The site on this putative small bacterial protein poses a problem of mixed chemistry. A helical surface sets hydrophobic side chains next to exposed glutamates, then gives way to a loop bearing an arginine and a tyrosine. The binder, an antibody Fv, has to cover the greasy parts without leaving the charges short of partners. All structures and outcomes here are computed, and none has been checked by experiment.

Target sequence: MGLTLNIPDSVIQGLRLPEGEIAQRLRTELAIALYSQGVLSLGKAAELAEKSRIMFGELVGERGIPRQYSEEDLAQDLSYARDE

Starting design: VH: QVQLQQSDAELVKPGASVKISCKASGYFFYFYLMHWAKQKPEQGLEWIGYILARIDKTKYNEKFKGKATLTADKSSSTAYMQLNSLTSEDSAVYFCKRYWADHWGQGTTLTVSS VL: DIQMTQSPASLSVSVGETVTITCRASENIGGFLAWYQQKQGKSPQLLVYADGQLADGVPSRFSGSGSGTQYSLKINSLQSEDFGSYYCQHRFDQSGTFGGGTRLEIK

Predicted starting complex, target first:
């Protein structure tokens, strides 16, 4: 079960982005914002952005957002590197 | 397309200062870290530091604290690196770069010669 | 500060051979490691990043592997255009130290 948001047409037009890129861009920016505010874990924010955990981690790093790792997060990264 | 255009090569005397520019286009400069790296001839790459223009946040490799000063002009989407008290050890190619899309400037050659 | 130890410093190999270059980080970097190729006189170019993802246009004979503190770049069936210098870089904590580099020379 998912959530659908309606974004007003005038807001969409104000973004000045190619129409085919708008949804993914909004999804990615939302994921970054929720991650940076501590609302979502790295894994859940990556899921929202439709990116792998490590690729989303690189994105937030490039945006200057500190990544916070728990011991569990590091353990998951180790198992992830085994292509699991 | 993302482009990082650096200023031209510099020939300077020891003790002087120089300011190298990196003009960004094709992305939202304001939101992304801009990194700088040094490469001496026939040697490896050294990370100098970064700047995040949105909040004027910088971080430096300890080796370059006091040597390099990073600034940014949001209105022109241009990052700057000033190098002070130049010696022959500062002769190198200097790069600006972005990580995610992995775009590098073309490099700026600095020659410090008496 | 995270230190990156890259080996070997140089290699001379023939076309068709398989090459492995390694990087060791002084602490766990969570897979946040990139590999670059640099041809003489040019800017470095990204080869491999994240969990072994190849950059656009990079041939499949390149592969990256590793986890924690130990990472490798493998080049299968070396081609003449593969000569140059190779560097690793961590991307773990927004600083980004490089390995010392590996100069790959074709016999």
């Amino acid at each position: 079960m998912g959530l659908t948001l309606n974004i007003p047409d005038s807001v969409i037009q104000g973004l000045r982005l190619p129409e085919g890129e708008i949804a993914q861009r909004l999804r990615t920016e939302l994921a970054i914002a929720l991650y940076s505010q501590g609302v979502l874990s790295l894994g859940k924010a990556a899921e929202l952005a439709e990116k792998s955990r490590i690729m989303f981690g690189e994105l937030v790093g490039e945006r200057g957002i500190p990544r916070q790792y728990s011991e569990e997060d590091l353990a998951q990264d180790l198992s992830y590197a085994r292509d699991e | 397309q993302v482009q990082l255009q650096q200023s031209d090569a510099e020939l300077v005397k020891p003790g002087a200062s120089v300011k190298i520019s990196c003009k960004a286009s094709g992305y939202f400069f304001y939101f992304y870290l801009m990194h700088w790296a040094k490469q001496k001839p026939e040697q490896g790459l050294e990370w100098i530091g970064y700047i995040l223009a949105r909040i004027d946040k910088t971080k430096y490799n300890e080796k370059f604290k006091g040597k390099a000063t990073l600034t940014a002009d949001k209105s022109s989407s241009t990052a700057y690196m000033q190098l002070n008290s130049l010696t022959s050890e500062d002769s190198a190619v200097y790069f600006c770069k972005r990580y995610w899309a992995d775009h590098w400037g073309q490099g700026t050659t600095l020659t410090v010669s008496s | 500060d995270i230190q990156m130890t890259q080996s070997p410093a140089s290699l001379s190999v023939s076309v068709g051979e398989t090459v492995t270059i390694t990087c060791r980080a002084s602490e766990n970097i969570g897979g946040f490691l990139a590999w670059y190729q640099q041809k003489q006189g040019k800017s470095p170019q990204l080869l491999v990043y994240a969990d072994g993802q190849l950059a656009d246009g990079v041939p499949s004979r390149f592969s990256g592997s590793g986890s924690g503190t130990q990472y490798s770049l493998k080049i299968n069936s070396l081609q003449s255009e593969d000569f140059g210098s190779y560097y690793c870089q961590h991307r773990f904590d927004q600083s980004g130290t490089f390995g010392g580099g590996t100069r790959l020379e074709i016999k």

Numbering is sequential along each chain, not an antibody scheme. Binder residues are marked VH or VL, and unmarked residues belong to the target. In the starting model, VH gathers around Glu62, while VL covers the helix from Ile54 to Glu58 and reaches the loop at Arg67.

## Mutant 1: VL F32L

VL Phe32, in CDR-L1, lies against Ile54, Gly57, Glu58 and Arg67. If leucine is introduced here, binding is predicted to weaken. The mutant has no reliable pose, but I suspect a branched side chain cannot span helix and loop as a flat ring does. We keep the starting design.

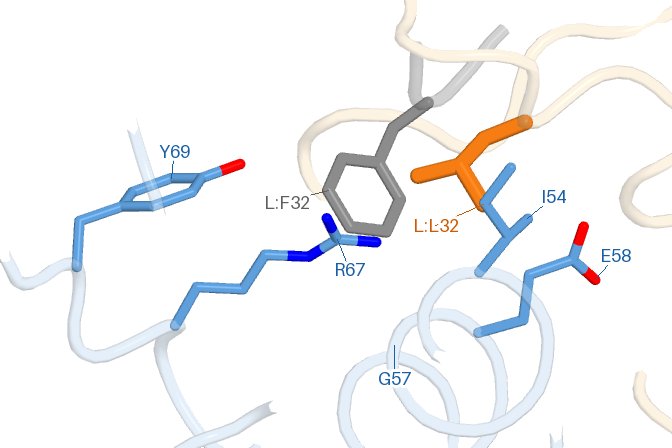
VL F32L beside Ile54, Gly57, Glu58, Arg67 and Tyr69, with the old side chain gray, the new one orange and target residues blue. Throughout, dashed lines are the polar contacts of just the one model drawn; the text goes by what most predictions agree on, which may be fewer bonds.

## Mutant 2: VL F32G

Glycine removes the same ring, and its reach from Ile54 to Arg67, altogether. In the prediction, this mutant performs worse than the starting design. Again the pose is uncertain; presumably glycine leaves a gap over the helix and makes CDR-L1 floppier.

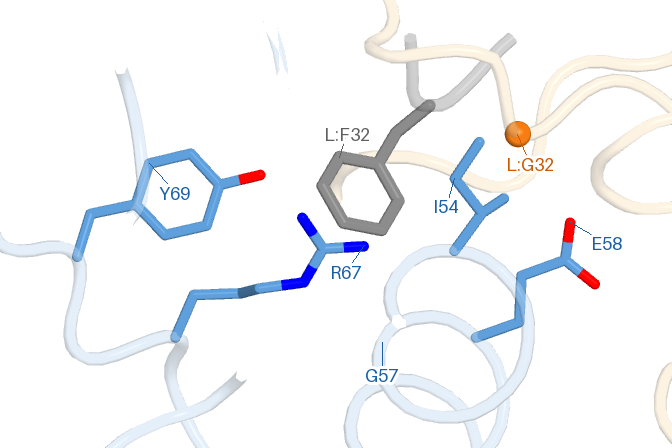
VL F32G with Ile54, Gly57, Glu58, Arg67 and Tyr69.

## Mutant 3: VH Y32D with VL G30S/R91L

VH Tyr32 rests on Glu62 and Arg63, and VL Gly30 grazes Ile54 and Asp77. VL Arg91, in CDR-L3, forms a salt bridge with Glu58 and a backbone hydrogen bond to Arg67. With all three replaced, predicted recognition is poorer, and no pose can be trusted. Depriving Glu58 of its counter-charge and putting an acid near Glu62 are both plausible costs, which this mutant cannot separate.

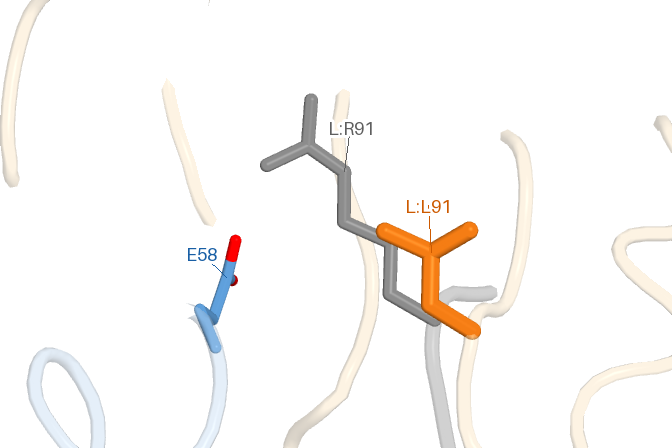
VL R91L and Glu58, with the mutant laid onto the earlier design's pose.

## Mutant 4: VL G30D

Here only VL Gly30 changes, at the fringe near Ile54 and Asp77. One would expect the aspartate mutant to bind about as tightly as the starting design. Its pose is unresolved, so I can only guess that the carboxylate faces solvent. It is not carried forward.

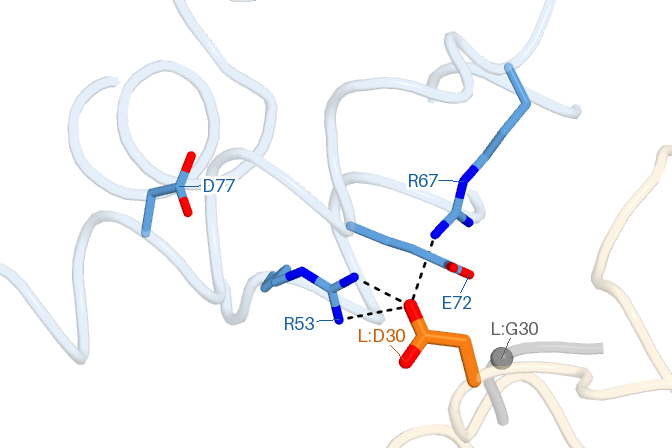
VL G30D with Arg53, Arg67, Glu72 and Asp77.

## Mutant 5: VL G30Y/F32Y

Tyrosines replace both the peripheral VL Gly30 and VL Phe32, the ring over Ile54, Gly57, Glu58 and Arg67. According to the prediction, this mutant binds better, and it becomes the best design so far. VL Tyr32 retains the old packing and adds Tyr69, to which it also hydrogen-bonds, while VL Tyr30 only brushes Ile54. A ring with a polar tip seems suited to this half-polar surface, though the gain belongs to the pair.

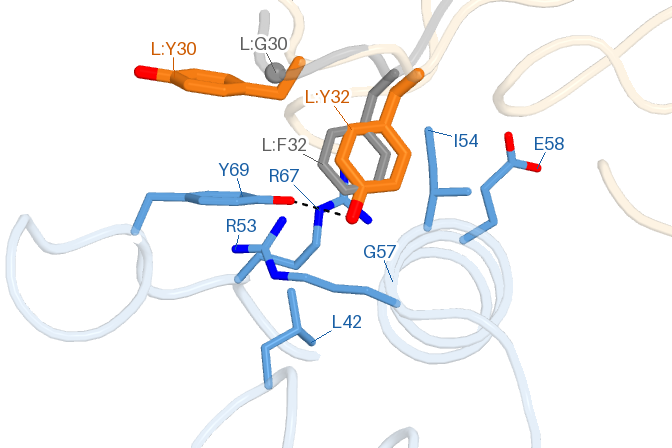
VL G30Y/F32Y with surrounding target residues, including Ile54, Glu58, Arg67 and Tyr69.

## Mutant 6: VH L33F

VH Leu33, in CDR-H1, packs against Glu62 and Gly64 and makes a main-chain hydrogen bond with Glu62. Modelling suggests that phenylalanine loosens binding relative to the best design so far. There is no dependable pose, but with the two backbones so close, a ring may simply not fit.

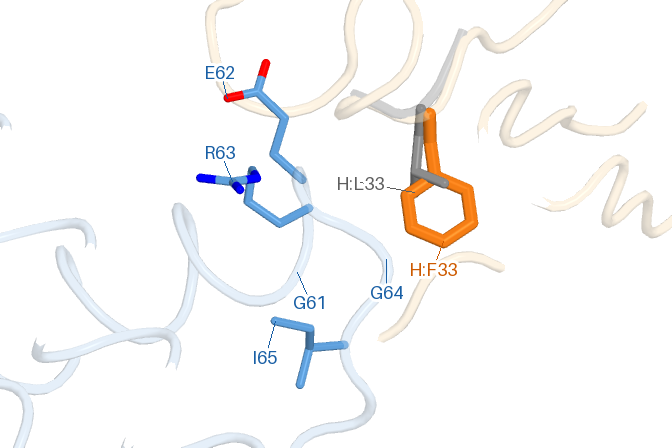
VH L33F beside Gly61 through Ile65, with the mutant laid onto the earlier design's pose.

## Mutant 7: VH L33S

Serine shortens the same VH Leu33 side chain that lies on Glu62 and Gly64. With this substitution, binding is predicted to weaken, and the pose is again uncertain. Serine could still make the main-chain bond, so lost packing is the likelier cause. With both a larger and a smaller residue faring worse, leucine looks about the right size and stays.

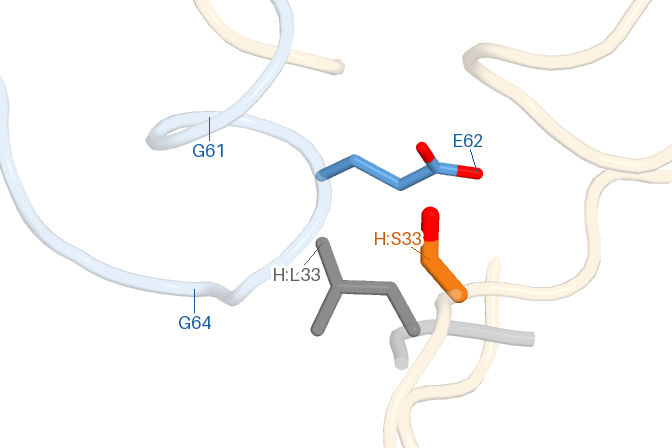
VH L33S with Gly61, Glu62 and Gly64.

## Mutant 8: VH Y99N

In the best design so far, VH Tyr99 of CDR-H3 makes only glancing contact with Glu62. The asparagine mutant performs better in the prediction, and we carry it forward. VH Asn99 packs on Glu62 and hydrogen-bonds to it. VH His35 gains a hydrogen bond to the same glutamate, and VL Gln94 gains one to the Gly61 backbone.

In exchange, the salt bridge from VH Arg98 to Glu62 goes, as does the packing of VH Tyr32 on Glu62 and VH Leu33 on Gly64. My reading is that the small amide lets the carboxylate settle among well-placed neutral donors, which can outweigh a salt bridge.

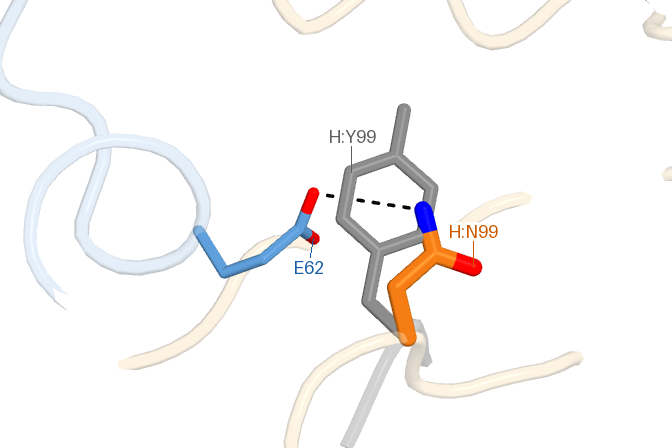
VH Y99N and Glu62.

## Mutant 9: VH W100R

VH Trp100, next along CDR-H3, covers Met55, Glu58, Leu59 and Glu62. With arginine there, predicted recognition is poorer. The new side chain scarcely reaches Met55 and Glu62. The VH Arg98 salt bridge returns, but the hydrogen bonds from VH His35 to Glu62 and from the VH Phe31 backbone to Arg63 are lost. Despite the nearby acids, this spot apparently needs the indole's broad hydrophobic face more than a positive charge.

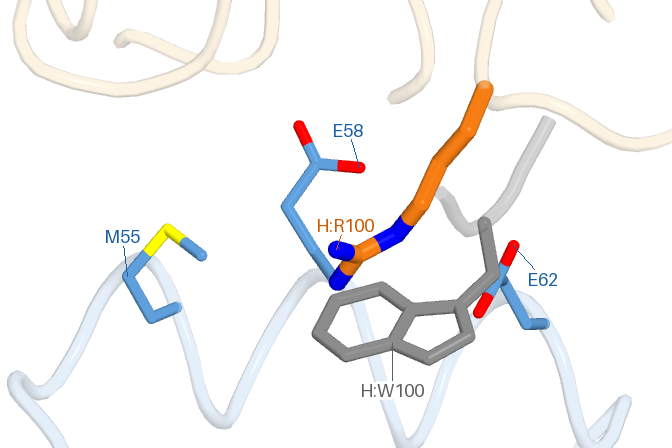
VH W100R with Met55, Glu58 and Glu62, the old binder laid onto the new pose.

## Mutant 10: VL Y32K

VL Tyr32 now packs on Ile54, Gly57, Glu58, Arg67 and Glu72, with its hydrogen bond going to Glu72. One would expect the lysine mutant to bind far more weakly than the best design so far. The ring's packing disappears, the new positive charge sits close to Arg67, and VL Phe92 loses its backbone hydrogen bond to that arginine. Repulsion probably compounds the loss of the ring.

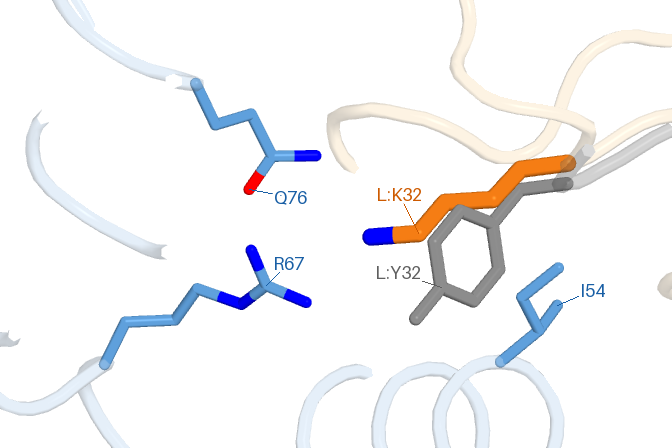
VL Y32K with Ile54, Arg67 and Gln76, the old binder laid onto the new pose.

## Mutant 11: VH Y32D with VL Y30H/G31I

VH Tyr32 rests on Arg63, and VL Gly31 skims Ile54. VL Tyr30, in the current model, packs on Tyr69, Glu72 and Gln76 and hydrogen-bonds to Asp73. According to the prediction, the triple mutant binds far worse, with no credible pose. Lost tyrosine contacts or crowding by isoleucine could each contribute. Both mutants containing VH Y32D fare badly, but neither isolates it.

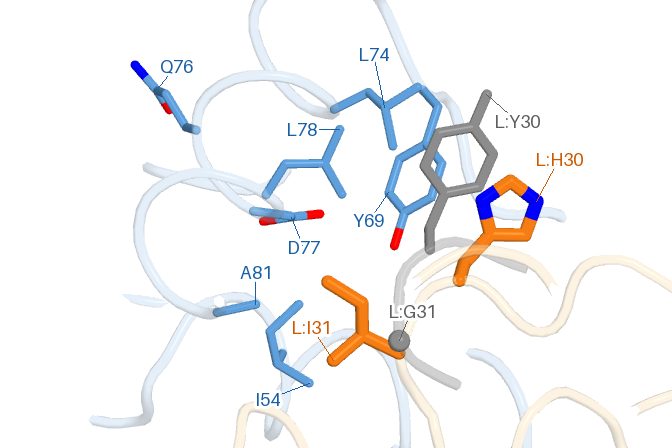
VL Y30H/G31I with nearby target residues, including Ile54, Tyr69, Gln76 and Asp77.

## Mutant 12: VH L52R with VL Y49F

VH Leu52, in CDR-H2, lightly touches Arg63 and Gly64, and the framework residue VL Tyr49 lies on Met55. The modelled complex suggests that this pair of substitutions loosens binding. Yet VL Phe49 still covers Met55, and VH Arg52 packs on Gly64 and hydrogen-bonds to its backbone. The contacts do not explain the decline.

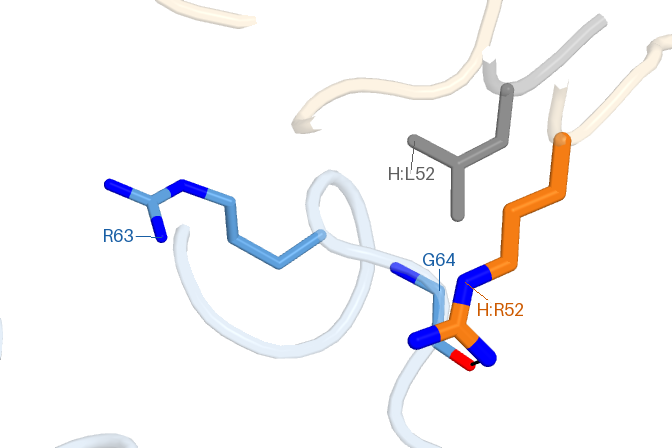
VH L52R with Arg63 and Gly64.

## Mutant 13: VL D93G

VL Asp93, in CDR-L3, has only marginal contact with Arg67. If glycine is introduced, binding is predicted to weaken. The glancing contact remains, but the neighbours lose two hydrogen bonds, from the VL Phe92 backbone to Arg67 and from VL Gln94 to the Gly61 backbone. Glycine may make the loop too flexible, and it also removes a negative charge near the arginine.

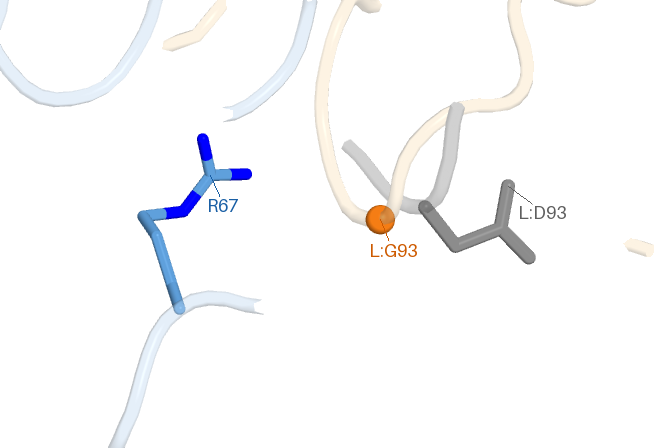
VL D93G and Arg67.

## Mutant 14: VH L52E with VL Y32L

VH Leu52 sits at the edge by Arg63 and Gly64, whereas VL Tyr32 stretches from Ile54 to Glu72. Replacing both gives a mutant predicted to perform far worse than the best design so far. VH Glu52 remains peripheral. VL Leu32 keeps Ile54, Glu58 and Arg67 but loses Gly57 and Glu72, hydrogen bond included. Since leucine alone was unfavorable here earlier, I suspect the missing ring, without clearing the glutamate.

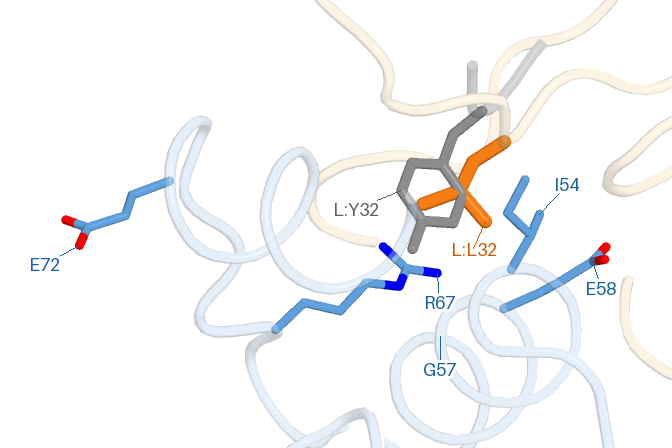
VL Y32L with Ile54, Gly57, Glu58, Arg67 and Glu72.

## Mutant 15: VH F28N/K57H with VL A50L

VH Phe28 grazes Leu15, Leu17 and Arg25, and VH Lys57 grazes Gly64. VL Ala50, in CDR-L2, packs directly on Ile54. In the combined mutant, predicted recognition is far poorer and no convincing pose emerges. Leucine may overfill the space against Ile54, but the VH substitutions could share the blame.

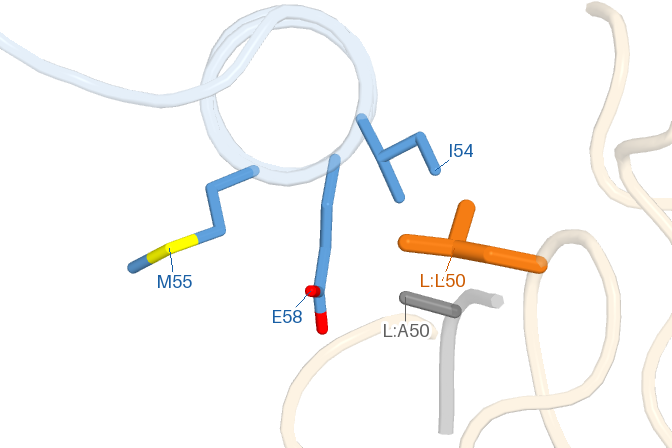
VL A50L with Ile54, Met55 and Glu58.

## Mutant 16: VL F92N

VL Phe92 engages Arg67 through a backbone hydrogen bond. One would expect the asparagine mutant to bind about as tightly as the best design so far. VL Asn92 only skims Arg67 and VL Gln94 loses its bond to Gly61, while VL Tyr30 picks up Asp77. The phenyl ring therefore seems dispensable. Similar bonds were lost with VL D93G, so their loss alone probably does not explain that decline. We leave the design unchanged.

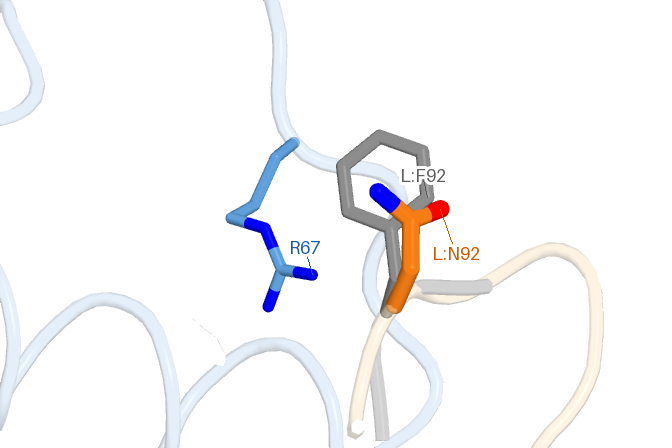
VL F92N and Arg67.

## Mutant 17: VH F28I/I55N with VL F92E

VH Phe28 lies loosely by Leu15, Leu17 and Arg25, VH Ile55 has no consistent target contact, and VL Phe92 holds Arg67 by a backbone bond. According to the prediction, this mutant binds better, and all three substitutions are carried forward. VL Glu92 keeps the backbone bond and adds a salt bridge to Arg67. VH Ile28 just reaches Arg25, VH Asn55 stays clear of the target, and VH Phe31 loses its backbone bond to Arg63. The new charge pair is the most plausible source of the gain, though it is never tested alone.

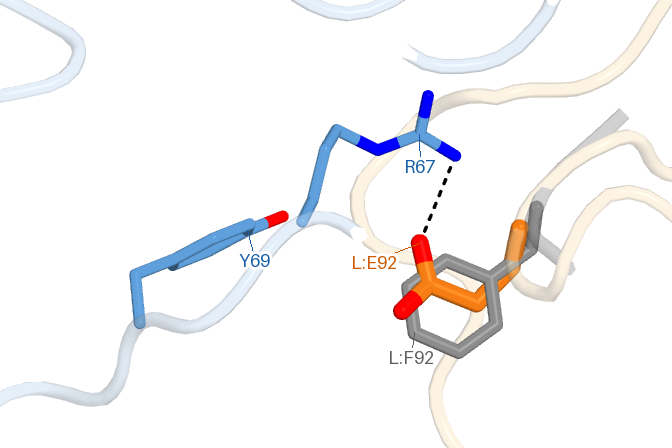
VL F92E with Arg67 and Tyr69.

## Mutant 18: VH F31Y with VL Y32E

VH Phe31 rests on Arg63, and VL Tyr32 covers Ile54, Gly57, Glu58, Arg67 and Tyr69. The modelled complex suggests that these substitutions greatly loosen binding, so neither is kept. VH Tyr31 retains its packing and makes a backbone bond to Arg63. VL Glu32 forms a salt bridge with Arg67 but packs only on Glu58, a like charge, and both VL Arg91 and VL Glu92 lose their backbone bonds to Arg67. The VL substitution is the likelier cause, since a salt bridge seems poor compensation for the ring.

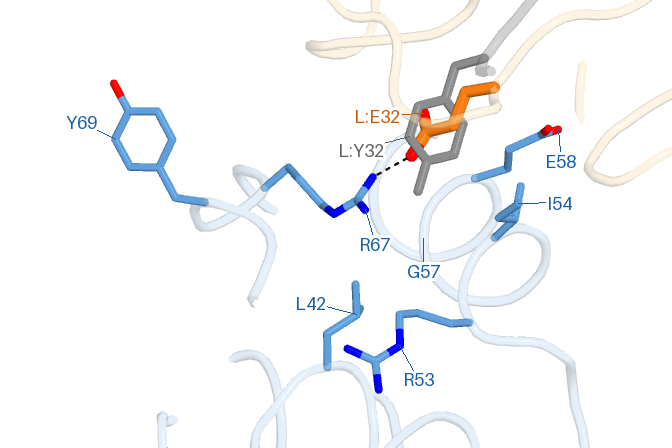
VL Y32E with surrounding target residues, including Ile54, Glu58, Arg67 and Tyr69.

## What this target wants from a binder

The best design overall is mutant 17, which carries VH F28I/I55N/Y99N and VL G30Y/F32Y/F92E. It is predicted to bind far better than the starting design, although its modelled interface is only moderately confident.

Final design: VH: QVQLQQSDAELVKPGASVKISCKASGYIFYFYLMHWAKQKPEQGLEWIGYILARNDKTKYNEKFKGKATLTADKSSSTAYMQLNSLTSEDSAVYFCKRNWADHWGQGTTLTVSS VL: DIQMTQSPASLSVSVGETVTITCRASENIYGYLAWYQQKQGKSPQLLVYADGQLADGVPSRFSGSGSGTQYSLKINSLQSEDFGSYYCQHREDQSGTFGGGTRLEIK

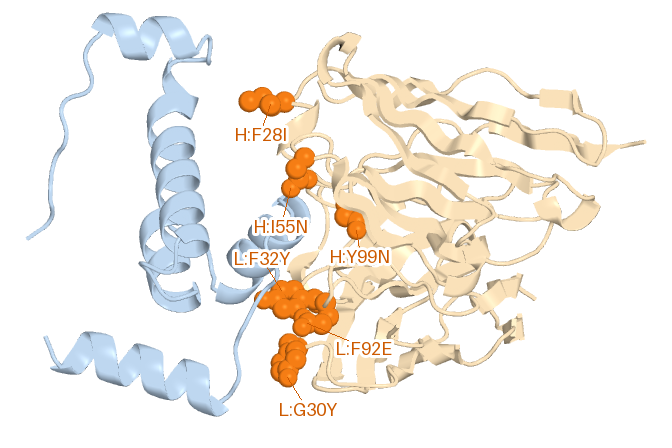
The whole final complex, with the target pale blue, the binder pale orange and side chains that differ from the start as orange spheres.

The predictions favor two aromatic anchors on the helix: tryptophan at VH 100 over Met55 and Leu59, and a ring at VL 32 reaching from Ile54 to Arg67. The best design has tyrosine there and at VL 30, both touching Tyr69. VL Tyr49, Ala50 and Asp51 complete the cover over Ile54 and Met55.

Around Glu62, the models favor compact hydrogen-bond donors, VH Asn99 and His35, with a medium-sized leucine at VH 33. VH Phe31 and Tyr32 lie against Arg63. Charge appears most useful in CDR-L3, where VL Arg91 pairs with Glu58 and VL Glu92 with Arg67, while VL Gln94 binds the backbone at Gly61, Gly64 and Ile65.

The predictions argue against trading either aromatic anchor for a charged residue, putting leucine or glycine at VL 32, resizing VH Leu33, or placing glycine at VL 93. A positive charge beside Arg67 also looks costly, and a new salt bridge is unlikely to pay if it displaces the packing around it.